The binder covers a patch made of two neighbouring helices and the loops beside them, on the VapC45 PIN like domain-containing protein from Hyphomicrobiales (possibly one domain of it). The patch mixes positive and negative side chains with small polar and greasy ones.

Target sequence: MKLLFDNNVSPKVARAIGQLLDEGDVSVPLREKFSQSTRDVEWITALGSEGGWAVISGDLRITKNKGERLAWLSTDLVGFFMEPALARLSPREQTARLLLKLPDIETQISLISGPALFSLPIGNNSRLKQI

The binder is an antibody Fv, a paired VH and VL, and this is the first working design: VH: QVQLQQSGAELVKPGASVKLSCKASGYDFTASITYWVKQRPGQGLEWIGEIIQKVDYANFNEKFKSKATLTVDKSSSTAYMQLSSLTSEDSAVYYCTRGSSFEYWGQGTLVTVSA VL: DIQMTQSPASLSVSVGETVTITCRASENIGIGLAWYQQKQGKSPQLLVYAVSNLADGVPSRFSGSGSGTQYSLKINSLQSEDFGSYYCQHHDNYSSTFGGGTKLEIK

Nothing here has been measured: structures and outcomes alike are computed. H: and L: mark the binder's heavy and light chains, and residues without a prefix belong to the target. Numbering runs sequentially along each chain, not by an antibody scheme.

At the start, R39 is a hub: H:E50 forms a salt bridge with it, H:Y35 hydrogen-bonds to it, and L:N93 reaches both it and D40. H:S100 hydrogen-bonds to S37. H:I52, H:V55 and H:Y57 cover V41, K66, G67 and L70, while L:Y94 lies against R61, N65 and E68.

What does the replacement L:N93Y do in CDR-L3, where N93 hydrogen-bonds to R39 and D40?
Prediction: this variant is far less likely to bind, by the model, and the working design stays. The model finds no reliable placement, so new contacts can't be read. A plausible reason is that tyrosine lacks the compact amide that serves both neighbours.

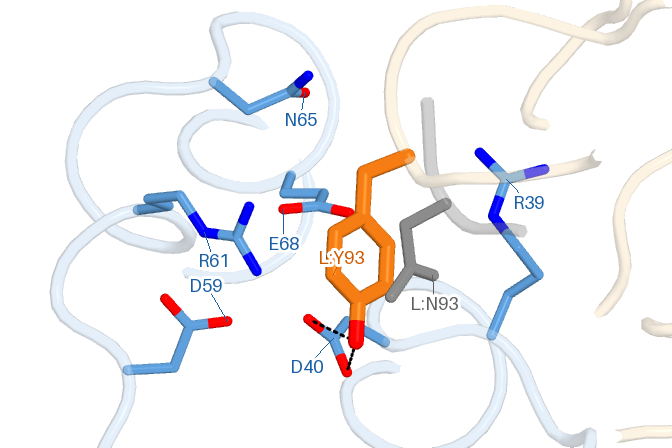
L:N93Y beside R39, D40 and R61, with the old side chain gray, the new one orange and target residues blue. These views use one predicted model apiece and draw its polar contacts as dashes; the description keeps to bonds found in a majority of the models.

What if CDR-L3 takes two replacements, L:N93R and L:Y94E?
Prediction: the modelled interaction gets much weaker, and the working design is kept. N93 gives up its hydrogen-bonding amide and Y94 its aromatic ring, which rests on R61, N65 and E68. With no trustworthy pose, the two effects can't be separated.

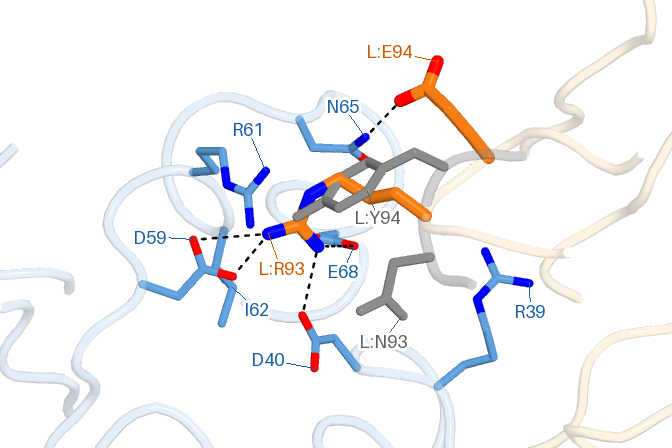
L:N93R and L:Y94E near R39, D40, R61 and E68.

How does CDR-H3 respond to H:G99V together with H:S100G?
Prediction: a far poorer predicted binder, so nothing carries forward. G99 only grazes E42, but S100 hydrogen-bonds to S37 and touches T38. Glycine has no hydroxyl to keep the side-chain bonds, which may matter, though valine's added bulk is an equally open explanation. Again the pose is unreliable.

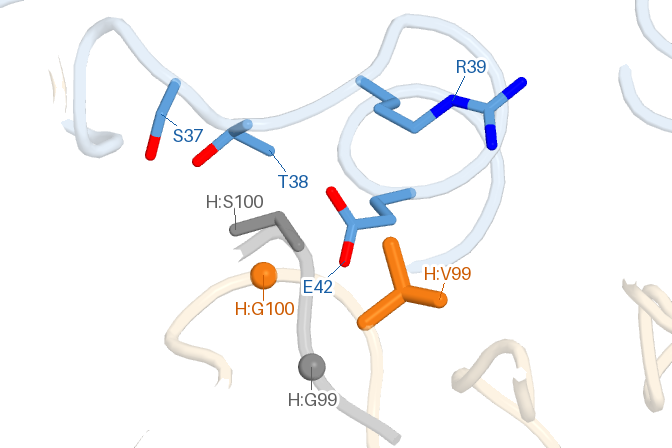
H:G99V and H:S100G near S37, T38, R39 and E42.

What comes of H:E103D, a CDR-H3 replacement that keeps the negative charge but shortens the side chain?
Prediction: the change is expected to help, and D103 joins the working design. Neither residue has a steady contact with the target. The one listed gain is elsewhere, where H:K54 now also touches T45, so the contacts don't really explain the improvement.

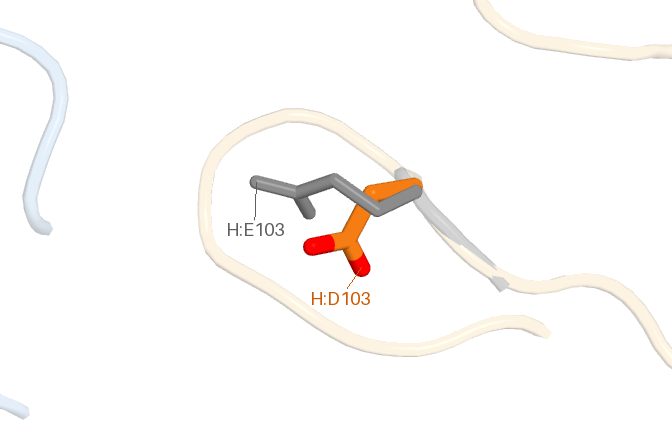
H:E103D in CDR-H3, with no target residue close enough to draw.

Does L:N93R fare differently by itself, with L:Y94 left in place?
Prediction: no, it is expected to hurt badly, and N93 stays. Here the pose can be read. R93 forms salt bridges with D40, D59 and E68, yet it sits near the like-charged R61, and N93's hydrogen bonds to R39 and D40 are gone. L:Y94 also loses its contact with R61. The new salt bridges apparently don't repay those losses.

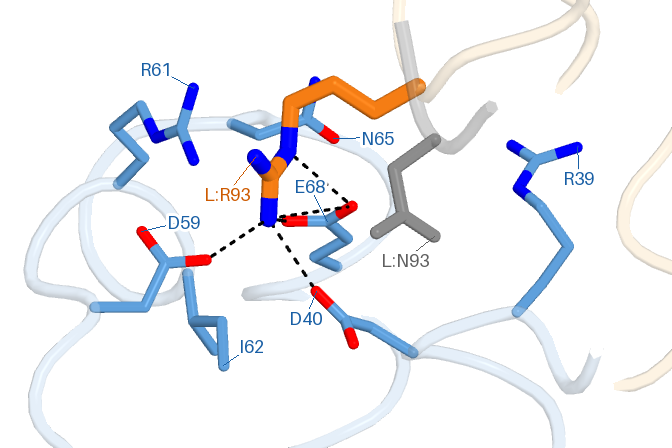
L:N93R among R39, D40, D59, R61 and E68.

What do H:K54R in CDR-H2 and L:N53K in CDR-L2 do as a pair?
Prediction: a better predicted binder, and both replacements are carried forward. K54 rests on T45 and S74; R54 keeps that and adds hydrogen bonds to S74, side chain and backbone. Arginine's several hydrogen-bonding groups suit such a polar spot. L:53 has no steady contact before or after, but its share remains untested.

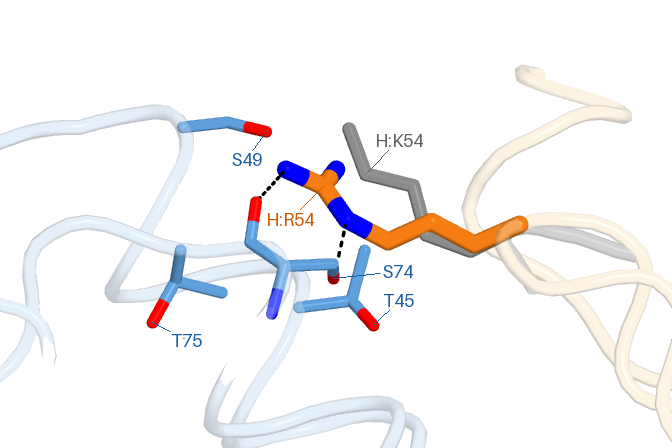
H:K54R beside T45, S49, S74 and T75.

Can an aromatic ring do the same job, as in H:R54Y?
Prediction: the modelled interaction gets weaker, so R54 is retained. Y54 still lies against T45 and S74 but makes no hydrogen bond to S74. That loss is the likeliest reason. H:S100 also shifts, trading contacts with R39 and E42 for ones with S37.

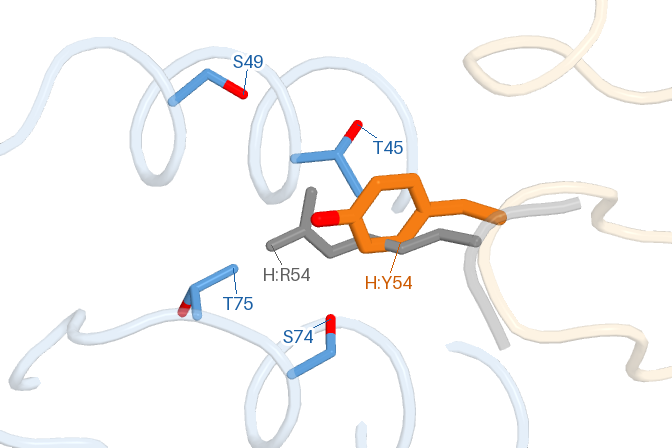
H:R54Y beside T45, S49, S74 and T75.

What follows from trimming and neutralizing CDR-H1 with H:D28N and H:I33V?
Prediction: the pair makes about no difference, and the working design is unchanged. N28 merely grazes S49, where D28 had no steady contact. V33 stays on V41 and E42 but lets go of R39. Valine is still greasy, which may be why the cost is small; other hydrogen bonds are both gained and lost around it.

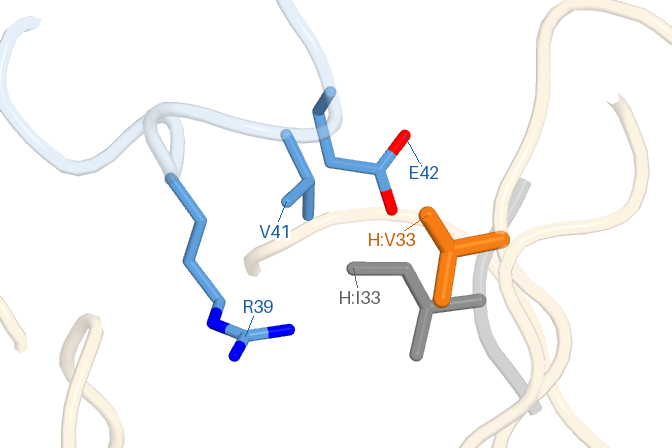
H:I33V beside R39, V41 and E42.

Would a larger CDR-H3 surface help, using H:G99D and H:S100Y?
Prediction: this variant is much less likely to bind, by the model, and is set aside. Y100 actually gains contacts, hydrogen-bonding to S35 and S37 and touching S37, T38, R39 and E42. However, D99 brings a negative charge close to E42, and L:H91 loses its contacts with R39. Charge repulsion is a reasonable suspect, but the two replacements aren't separated.

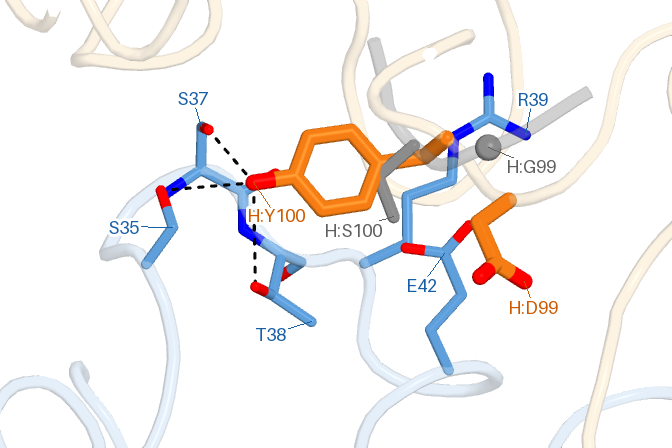
H:G99D and H:S100Y near S35, S37, T38, R39 and E42.

What happens with H:A31L in CDR-H1 and H:Q53P in CDR-H2?
Prediction: the modelled interaction gets stronger, and both enter the working design. A31 only brushes E42 and T45, while L31 settles against T45. Leucine's larger greasy side chain probably explains that contact. Position 53 touches nothing steadily in either form, so its contribution is unknown.

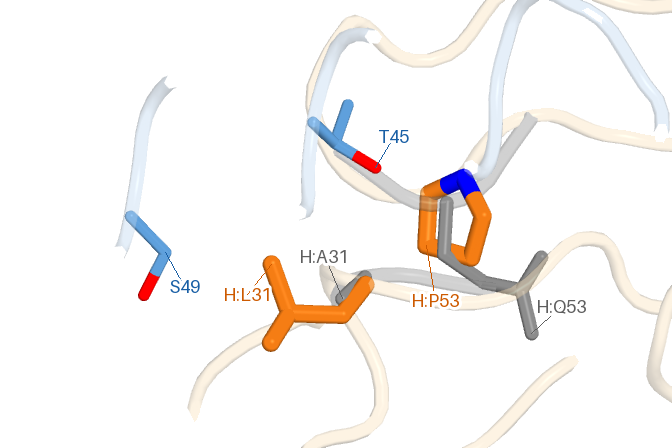
H:A31L and H:Q53P near T45 and S49.

How much bulk is tolerated when H:G99M in CDR-H3 meets L:Y49W in the light-chain framework?
Prediction: the pair is expected to hurt severely, leaving the working design as it was. G99 lightly touches E42, and Y49 lightly touches S35 and S37. Both replacements are larger, so crowding is possible, but no dependable pose shows where.

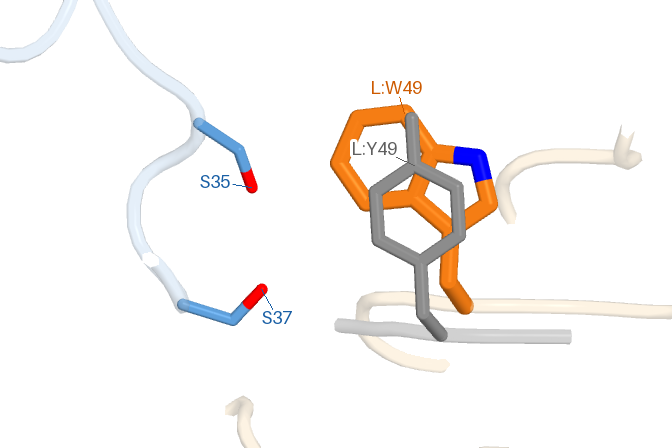
L:Y49W near S35 and S37.

What do H:R54L and L:N93D do together?
Prediction: a far poorer predicted binder, so R54 and N93 remain. L54 keeps its contact with T45 and S74 but loses the hydrogen bonds to S74. D93 forms a salt bridge with R39, yet places a negative charge near D40 and E68. Either change could contribute to the drop.

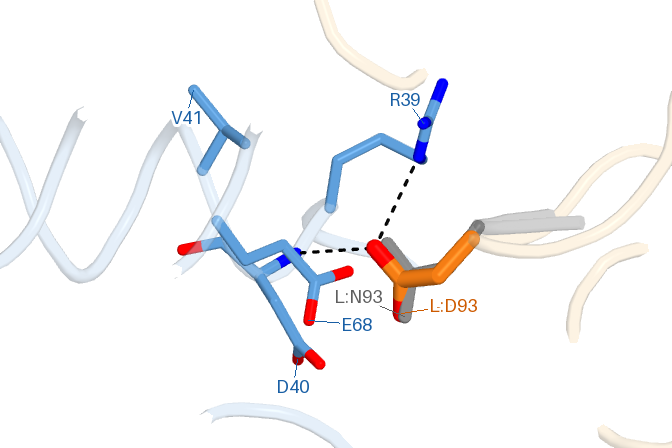
L:N93D near R39, D40, V41 and E68.

Is the hydroxyl of L:Y49 needed, or will L:Y49F do?
Prediction: binding is expected to stay about the same, and Y49 is kept. The ring brushes S35 and S37 before and after. Since only the hydroxyl is removed, it seems to matter little here.

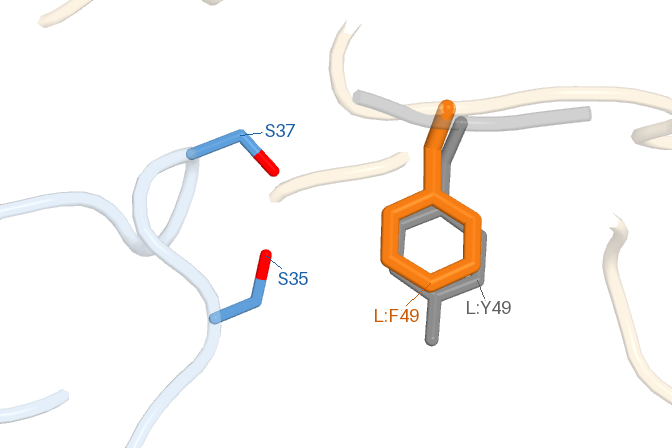
L:Y49F near S35 and S37.

What if H:Y35E in CDR-H1 is joined by L:Y49W?
Prediction: the modelled interaction gets far weaker, and neither replacement is adopted. E35 turns a hydrogen bond to R39 into a salt bridge, and W49 now rests on S35 and S37. Meanwhile H:S32 loses its hydrogen bond to E42, and H:S100 loses contacts with T38 and R39. Those losses may outweigh the gains, though the blame can't be divided.

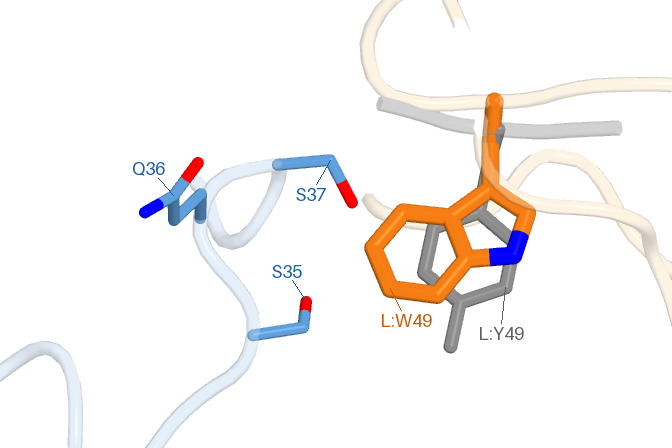
L:Y49W near S35, Q36 and S37.

Can CDR-L1 swap a greasy side chain for an aromatic one with L:I31Y?
Prediction: by the model, it is about as likely to bind as before, so I31 stays. I31 touches Q36 and S37; Y31 keeps only Q36. Contact with S37 appears to count for little at this position.

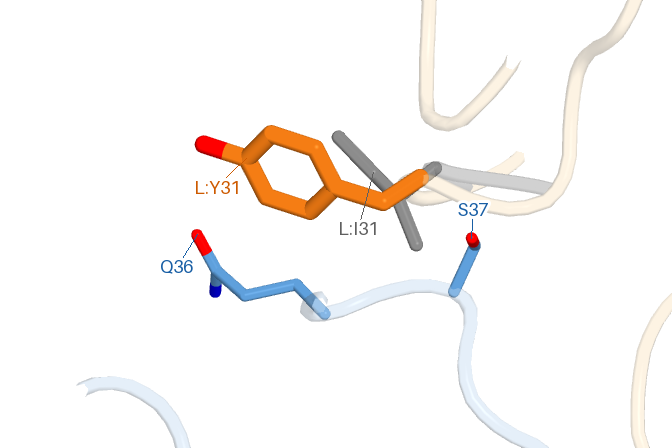
L:I31Y near Q36 and S37.

What remains if two polar side chains are cut back, with H:S32A in CDR-H1 and L:N93A in CDR-L3?
Prediction: this variant is expected to bind far worse, and the working design stands. S32 hydrogen-bonds to E42, and N93 to R39 and D40. Alanine can't make those side-chain bonds, a likely reason for the drop, but there is no reliable pose to confirm it.

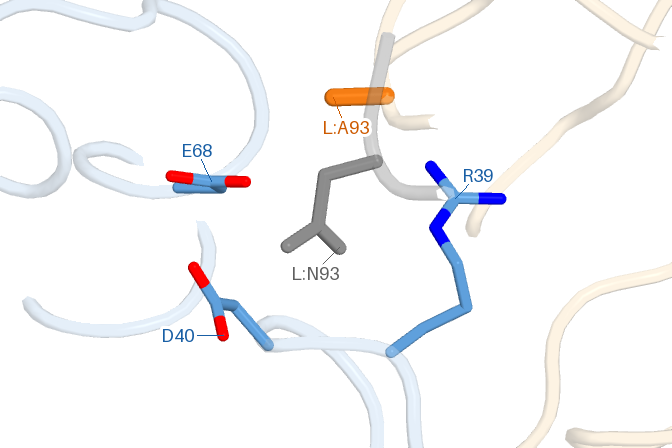
L:N93A laid onto the earlier design's pose, near R39, D40 and E68.

The best design overall is therefore the one carrying H:E103D, H:K54R, L:N53K, H:A31L and H:Q53P, predicted to be far better than the start: VH: QVQLQQSGAELVKPGASVKLSCKASGYDFTLSITYWVKQRPGQGLEWIGEIIPRVDYANFNEKFKSKATLTVDKSSSTAYMQLSSLTSEDSAVYYCTRGSSFDYWGQGTLVTVSA VL: DIQMTQSPASLSVSVGETVTITCRASENIGIGLAWYQQKQGKSPQLLVYAVSKLADGVPSRFSGSGSGTQYSLKINSLQSEDFGSYYCQHHDNYSSTFGGGTKLEIK

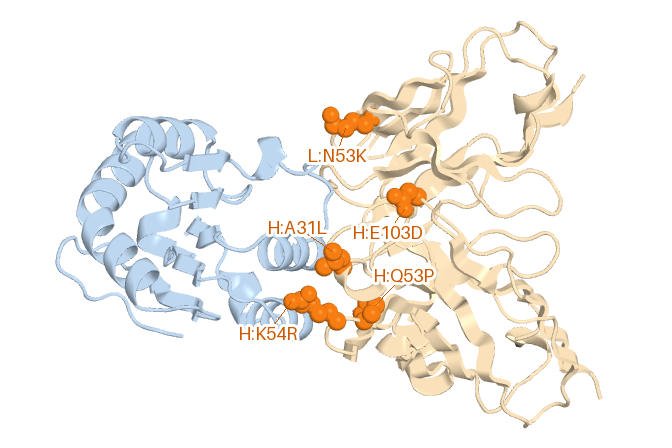
The whole complex, target pale blue and binder pale orange, with the changed side chains as orange spheres.

What does this target want from a binder? The predictions favor meeting R39 and D40 with a compact, neutral, hydrogen-bonding side chain, and N at L:93 fits best. Y and R fail there on their own, while D and A fail only in company. At H:54, a long side chain that can hydrogen-bond to S74 is favored: Y is worse alone, and L falls in a pair. H:31 seems to suit a greasy residue against T45, though L arrived together with H:Q53P.

H:E50, paired with R39, and the greasy or aromatic H:I52, H:V55 and H:Y57 were never varied, so their value is inferred from contacts alone. Keeping G at H:99, S at H:100 and Y at H:35 is the cautious choice, since every replacement there came with another and fell far behind. There is more freedom at L:31, which accepts Y, and at L:49, which accepts F; W at L:49 was seen only in poor pairs. H:33 accepts V alongside H:D28N.

Above all, avoid judging by new contacts alone. Added salt bridges near R39 and D40 repeatedly accompany weaker predictions, particularly where like charges also come close. And H:103 is a reminder that a residue away from the target can matter in the model for reasons its contacts don't reveal.